Changing a minibinder against a Psychrobacter tetratricopeptide repeat protein

The target is a tetratricopeptide repeat protein from Psychrobacter, possibly a single domain of it.

Target sequence: MTVSAIAIQEFEEDDFIECTQQTLEDIRDFNVYEAAAEKGDPSAQSEVAVMYFIGQGVIKDIPTGIKWLEKSANQGDATAQHHLSLMYNRGYGVRQSKMEAKKWFGKACDNGSQSACDEYRKLNQK

Starting binder: MKTKEELIEEYFYLERKLYRLARKAGYKPTIEVLENSPFPDEESIQEVRKKIKEVIKKIREIQ

Predicted starting complex, target first:
């Protein structure tokens, strides 16, 4: 299943009912995570950021997602640090910066992301 | 052909799906479960992890 399969598509009647139920579940899920994120939970902040990036349960808003992701990453959440490094490495939602990407990959590596360690080494081999 | 943005968003979607499946299966959704936990036996978790690896390969191929 791709992200586009969650987006509003032309429906058969059964597909419309299922899509509407999924959308309601996504909205409820967002509200739960948003409340926890407001209380400072770094895992919830990372989840809320991703929901903003892909428009899941909330209208897509990449700048707002980045603000949440930065809060999570600054608290040491390895998943958020890995996401932020990927975004800088590829220029997703931010101006591409290999320097920022390397910084965040290094932090994510220190906090237990083996994939970030691998990416950090690749950037240093240049 | 998928754009850079579409590939990264597919990665985010799949990763979030993996966290939800892990939570439903009773695992703490951590970086360990995402990347290489030897403990999740759920077929749906393993399928999503495989898709994530495929998307990561494609992302690495873009500049």

None of these binders was made or assayed, so every structure and binding effect here is a prediction.

The first variant changed the binder's Phe12, on helix 1, which lay against the target's Val50, Phe53, His83, Met87 and Tyr92. Phe12Tyr brought a large predicted loss, and the starting design remained the incumbent. No reliable binding pose emerged, perhaps because this largely hydrophobic pocket cannot accommodate an added hydroxyl.

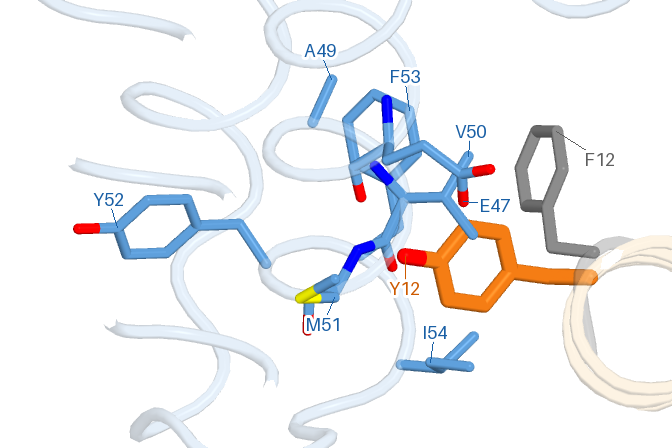
Phe12Tyr overlaid on the earlier pose near target Val50, Phe53 and Ile54, with the old side chain gray, the new one orange and target residues blue. Here and below, any dashes link polar atoms that lie close in one sampled model; the text goes by what most predictions agree on, which may be fewer bonds.

Next came Glu9Asp with Arg60Lys. Glu9, on helix 1, touched target Ile54, hydrogen-bonded to Tyr92 and formed a salt bridge with Lys60, while the binder's Arg60, on helix 3, paired with target Glu119 near Lys122. Predicted affinity was about the same, and the incumbent stayed. Contact with Ile54 was lost, but both salt bridges survived, as might be expected when charges are conserved.

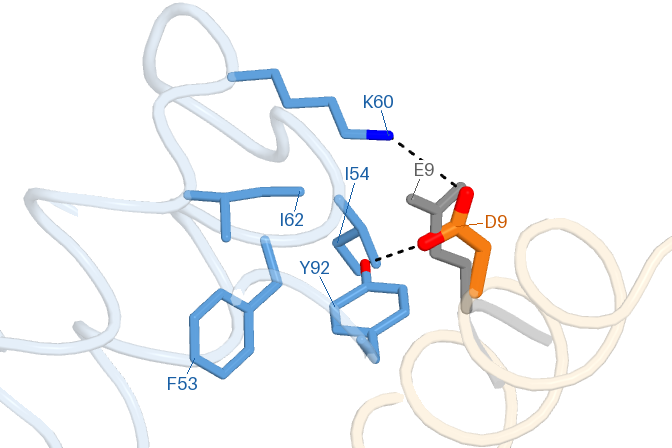
Glu9Asp near target Ile54, Lys60 and Tyr92.

Glu15Lys was paired with Gln63Arg. Glu15, on helix 1, hydrogen-bonded to target His83, and the terminal Gln63 only grazed target Arg90 and Gln96. The variant scored far below the incumbent and was dropped. It had no dependable pose. Positive charge beside His83 or Arg90 may be unwelcome, though the two changes cannot be separated.

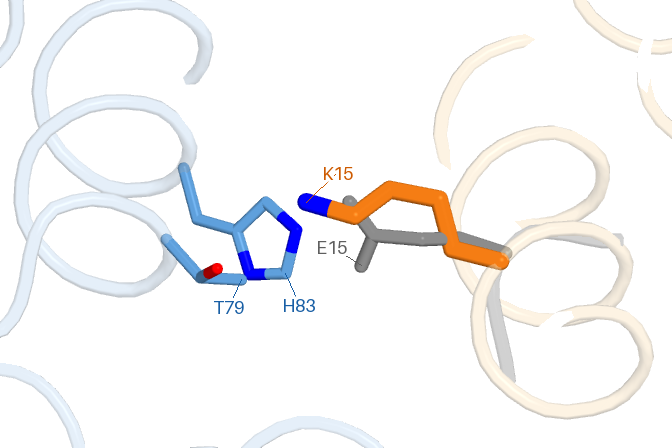
Glu15Lys overlaid on the earlier pose beside target Thr79 and His83.

Tyr19Phe removed a hydroxyl from a helix 1 residue that rested on target Glu47 and Thr79 and hydrogen-bonded to the latter. The change was computed to be favorable, making this the incumbent. Phe19 only brushed Glu47, while the binder's Tyr11 gained contact with target His83. The lost hydrogen bond was apparently dispensable, and the helix may have settled better without it.

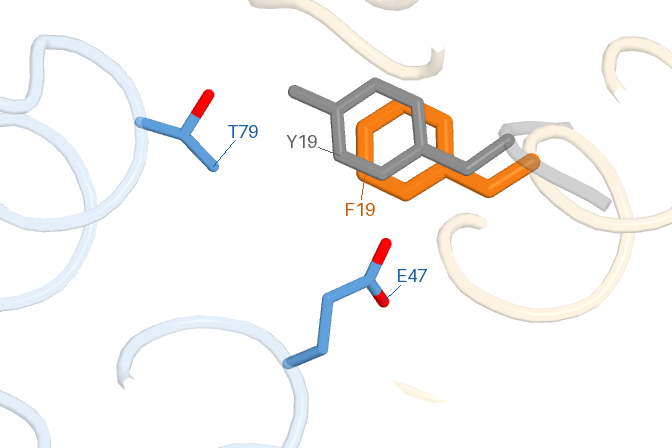
Tyr19Phe beside target Glu47 and Thr79.

Phe12Leu altered the ring now surrounded by target Val50, Phe53, Ile54, His83 and Tyr92. Predicted affinity was much lower, so Phe12 stayed. The variant could not be placed with confidence. Leucine is hydrophobic but smaller and branched, which suggests that the pocket depends on phenylalanine's size and flat shape.

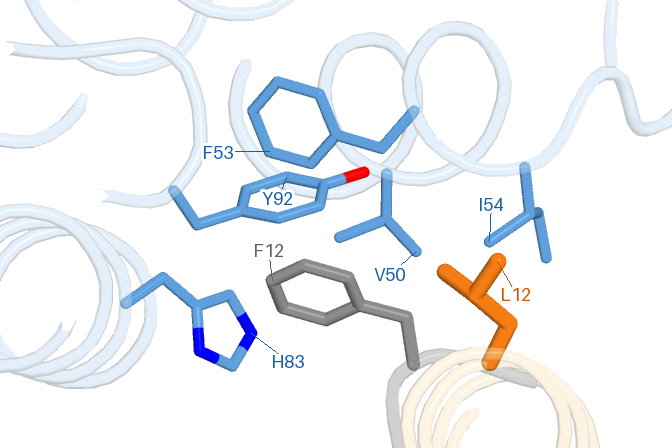
Phe12Leu overlaid on the earlier pose among target Val50, Phe53, His83 and Tyr92.

Glu9Ile and Arg20Lys followed, both on helix 1. Glu9 contacted target Ile54, Lys60 and Tyr92, and Arg20 bridged target Asp26 and Asp29. The result was a predicted loss, and neither was kept. Ile9 touched only Tyr92, and Lys20 reached only Asp26. Each gave up a salt bridge, so either could have contributed.

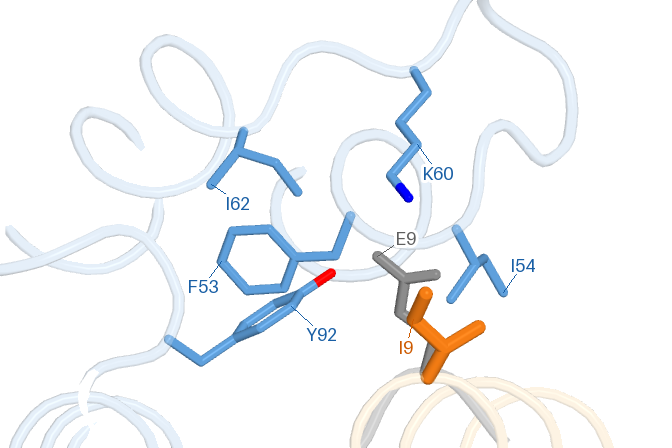
Glu9Ile near target Ile54, Lys60 and Tyr92.

Arg60Glu reversed the binder charge that paired with target Glu119 and sat near Lys122. It scored level with the incumbent and was not adopted. Glu60 now faced a like charge in Glu119, so the original salt bridge probably added little, perhaps being offset by repulsion from Lys122.

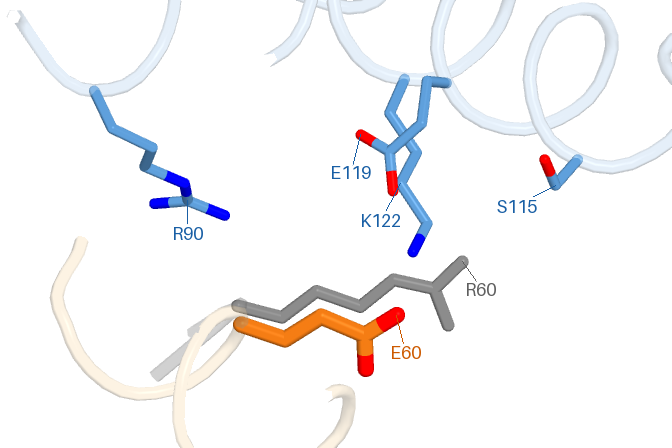
Arg60Glu near target Glu119 and Lys122.

Glu61Lys and Ile62Val altered the binder's C-terminal end, where Glu61 had no lasting target contact and Ile62 made a backbone hydrogen bond to target Arg90. Predicted affinity hardly moved, and the incumbent stood. Neither new residue held a steady contact, suggesting that this tail contributes little.

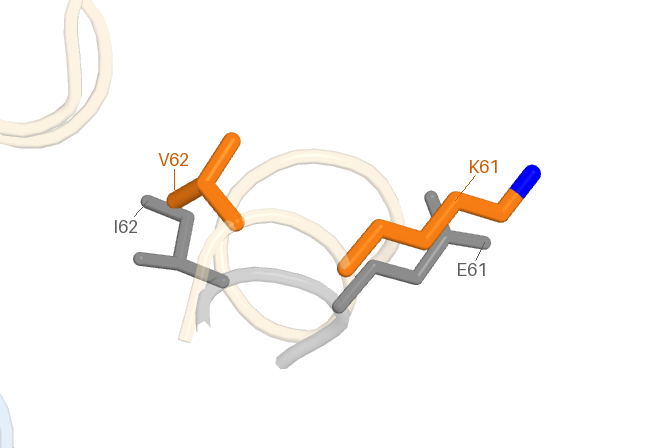
Glu61Lys and Ile62Val, with no target residue close enough to draw.

Another variant combined Glu9Arg and Tyr11Lys on helix 1. Glu9 paired with target Lys60, and Tyr11 lay against target His83 and Leu86. Together they were computed to be strongly unfavorable and were discarded. No credible pose was found. Repulsion between Arg9 and target Lys60, loss of the Tyr11 ring, or both could explain it.

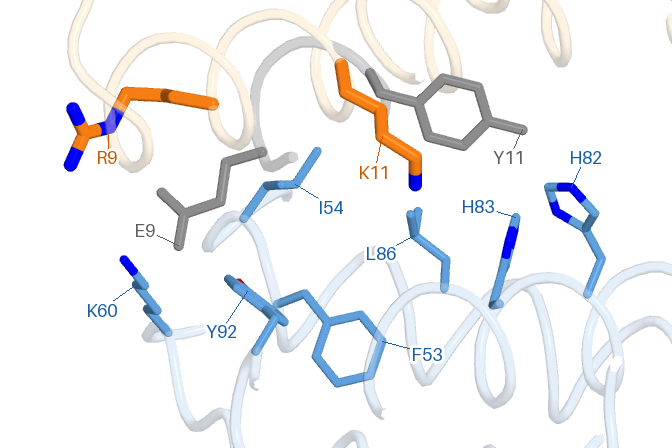
Glu9Arg and Tyr11Lys overlaid on the earlier pose near target Lys60, His83 and Leu86.

Lys24His came with Arg60Gly. Lys24, on helix 1, had no stable target contact, while Arg60 paired with target Glu119. There was no appreciable predicted gain or loss, leaving the incumbent in place. His24 stayed clear of the target and Gly60 just grazed its Arg90, further evidence that the Glu119 bridge was optional.

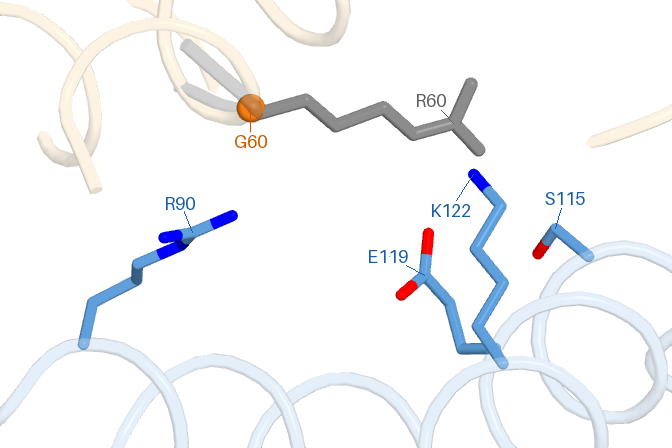
Arg60Gly near target Arg90, Glu119 and Lys122.

Phe12Tyr returned alongside Arg20Glu, altering both the ring in the target's Val50 and Phe53 pocket and the partner of its Asp26 and Asp29. The variant scored far below the incumbent and was set aside. Again there was no reliable pose. Glu20 would probably repel the aspartates, but Tyr12 had already caused a large predicted loss alone.

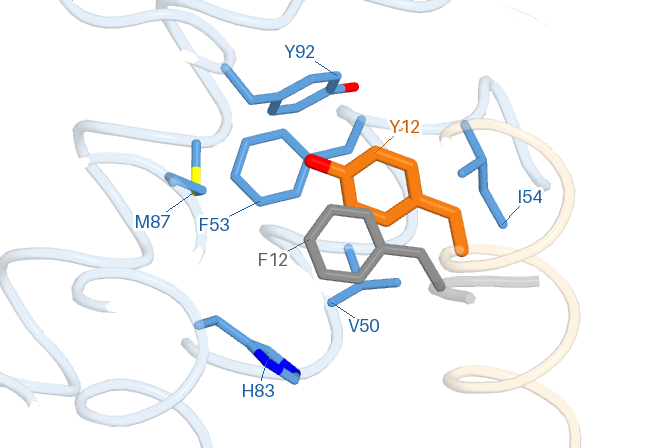
Phe12Tyr overlaid on the earlier pose among target Val50, Phe53, Met87 and Tyr92.

Ile8Phe was combined with Lys57Glu. Ile8, on helix 1, touched target Arg90 and Tyr92, whereas Lys57, on helix 3, had no steady partner. Predicted affinity was higher, and both changes entered the incumbent. Phe8 kept those contacts and also reached Leu86 and Met87, although the binder's Glu9 lost touch with Tyr92. Glu57 made no lasting contact, so fuller packing by the ring is the likelier explanation, though it was never tried alone.

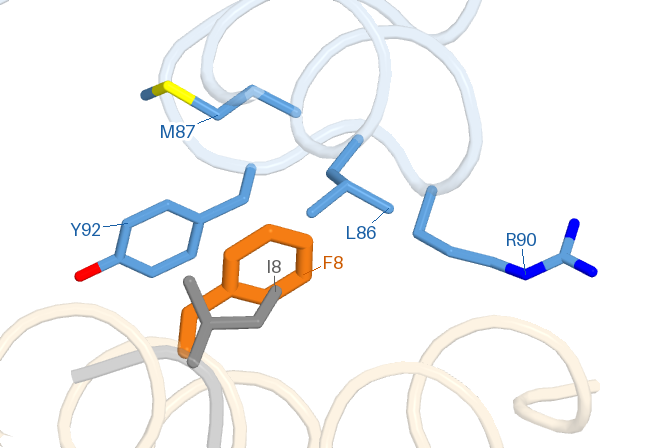
Ile8Phe against target Leu86, Met87, Arg90 and Tyr92.

Glu35Asn changed a helix 2 residue that hydrogen-bonded to target Ser113 and the backbone of Gln114 and Ser115. This gave a predicted loss, and Glu35 was retained. Asn35 only skimmed target residues 112 to 114, and the shorter, neutral side chain seemed unable to sustain the hydrogen bonds.

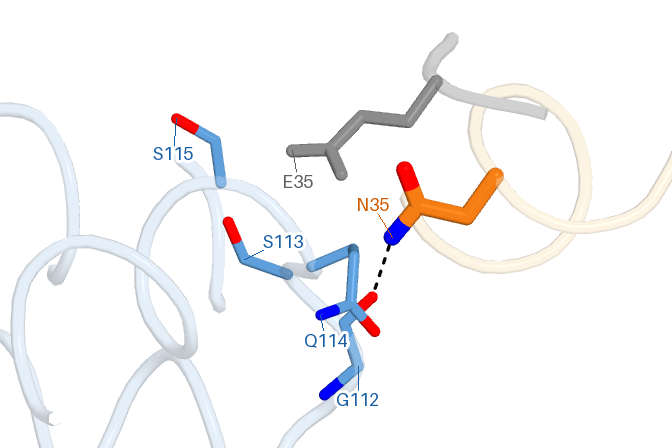
Glu35Asn beside target Ser113, Gln114 and Ser115.

Glu9Ile was tried again, with Phe19Arg. By now Glu9 only paired with target Lys60, and Phe19 rested on target Tyr33 and Glu47. Predicted affinity was essentially unchanged, and the incumbent stayed. Ile9 met Ile54, while the binder's Arg19 and Arg23 both formed salt bridges with Glu47. The new contacts may have balanced those surrendered.

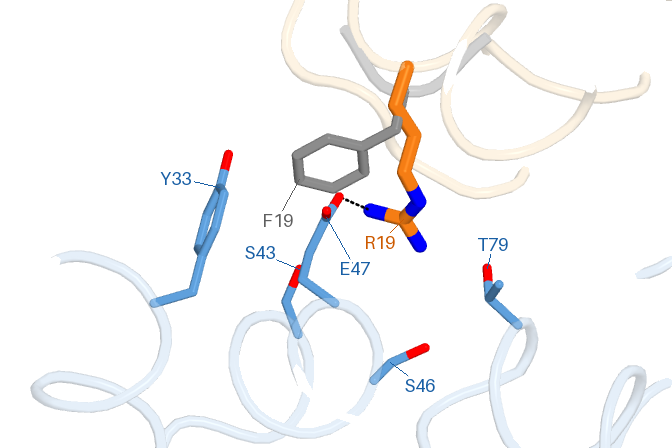
Phe19Arg near target Tyr33, Glu47 and Thr79.

Glu35Asp shortened the side chain bonded to target residues 113 to 115 while preserving its charge. It was computed to be unfavorable and was not kept. Asp35 still hydrogen-bonded to all three, so its own contacts do not explain the result. The shorter reach may have shifted the binder, whose Phe19 left target Tyr33 and Glu47 and whose Ile56 left target Leu86.

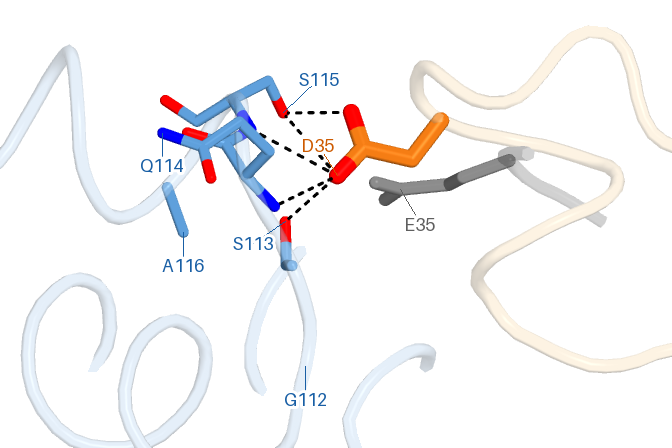
Glu35Asp beside target Ser113, Gln114 and Ser115.

Lys4Asp replaced a helix 1 residue that lay along target Arg90 and hydrogen-bonded to the backbone of Arg90 and Gly91. The variant scored below the incumbent, so Lys4 stayed. Asp4 formed a salt bridge with Arg90, but this apparently could not replace lysine's packing and its bonds to backbone carbonyls.

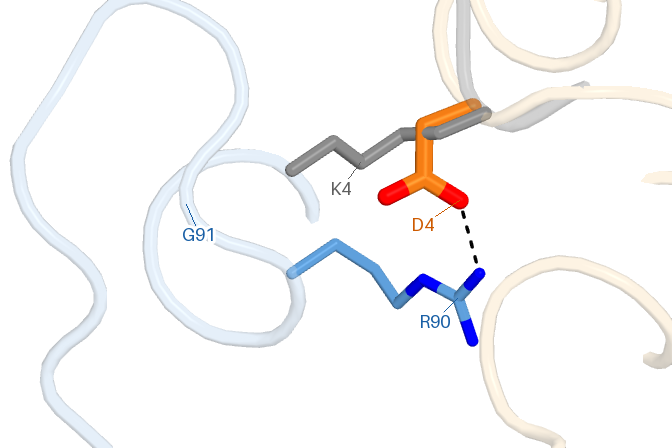
Lys4Asp beside target Arg90 and Gly91.

Glu32Lys was joined by Ile62Val. Glu32, on helix 2, had no persistent target contact, while Ile62 touched target Arg90 and made a backbone hydrogen bond to it. The pair was computed to be neutral and was not carried forward. Lys32 found no partner and Val62 preserved both interactions, consistent with tolerant positions.

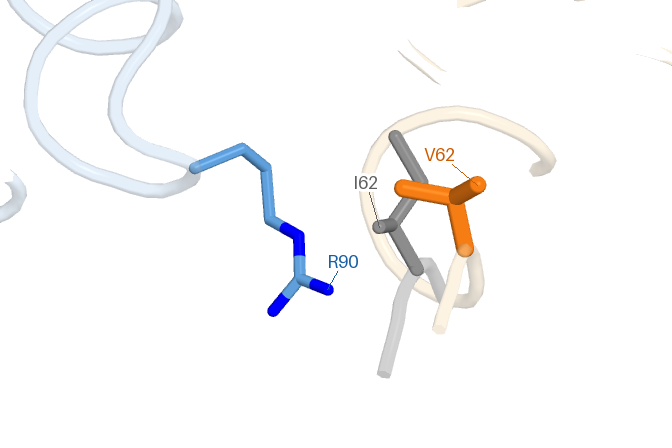
Ile62Val beside target Arg90.

Arg23Trp changed a helix 1 residue that paired with target Asp29 and both touched and hydrogen-bonded to Tyr33. Predicted affinity was far lower, and Arg23 remained. Trp23 held no steady contact, probably because a bulky, neutral ring cannot reproduce arginine's flexible reach and charge.

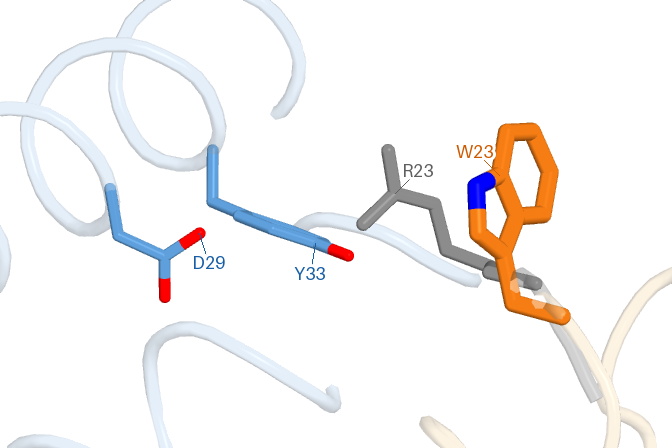
Arg23Trp near target Asp29 and Tyr33.

Ser37Gln, in a binder loop, came with Lys51Gln, on helix 3. Neither original residue had a steady target contact. The outcome was a predicted gain, and the variant became the incumbent. Neither glutamine engaged the target, and the binder's Arg23 lost its packing against target Tyr33, so the contacts offer no explanation.

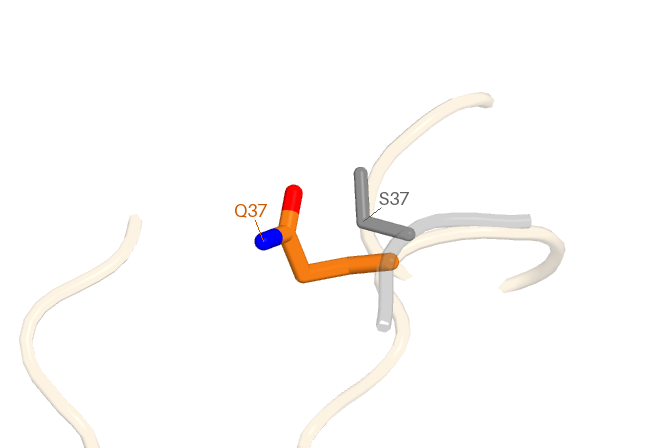
Ser37Gln, with no target residue close enough to draw.

That variant was the best overall. Carrying Ile8Phe, Tyr19Phe, Ser37Gln, Lys51Gln and Lys57Glu, it had a confidently modelled interface and a much higher predicted affinity than the starting design.

Final binder: MKTKEELFEEYFYLERKLFRLARKAGYKPTIEVLENQPFPDEESIQEVRKQIKEVIEKIREIQ

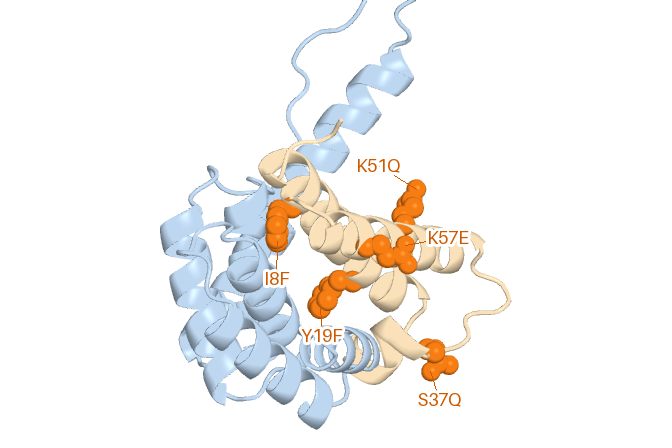
The final complex, with the target pale blue, the binder pale orange and side chains that differ from the start as orange spheres.

For this target, the predictions favor an aromatic core on binder helix 1. Phe12 fills the pocket formed by target Val50, Phe53, His83, Met87 and Tyr92, and Phe8 extends that packing across Leu86 and Arg90. The binder's Tyr11 and Glu15, both against target His83, seem worth keeping, though each was changed only in combination. Position 19 favors phenylalanine over tyrosine.

Around that core, the predictions favor long polar side chains: Lys4 for the target backbone at Arg90 and Gly91, Glu35 for target residues 113 to 115, and arginines facing the target's acidic patch of Asp26, Asp29 and Glu47 and its Tyr33. Arg23 has the clearest support, while Arg20 was changed only in pairs and Arg16 was never varied. Binder positions 60 to 62 appear forgiving. The predictions argue against tyrosine or leucine at 12, tryptophan at 23, shorter side chains at 35, and giving up Lys4's backbone bonds for a salt bridge.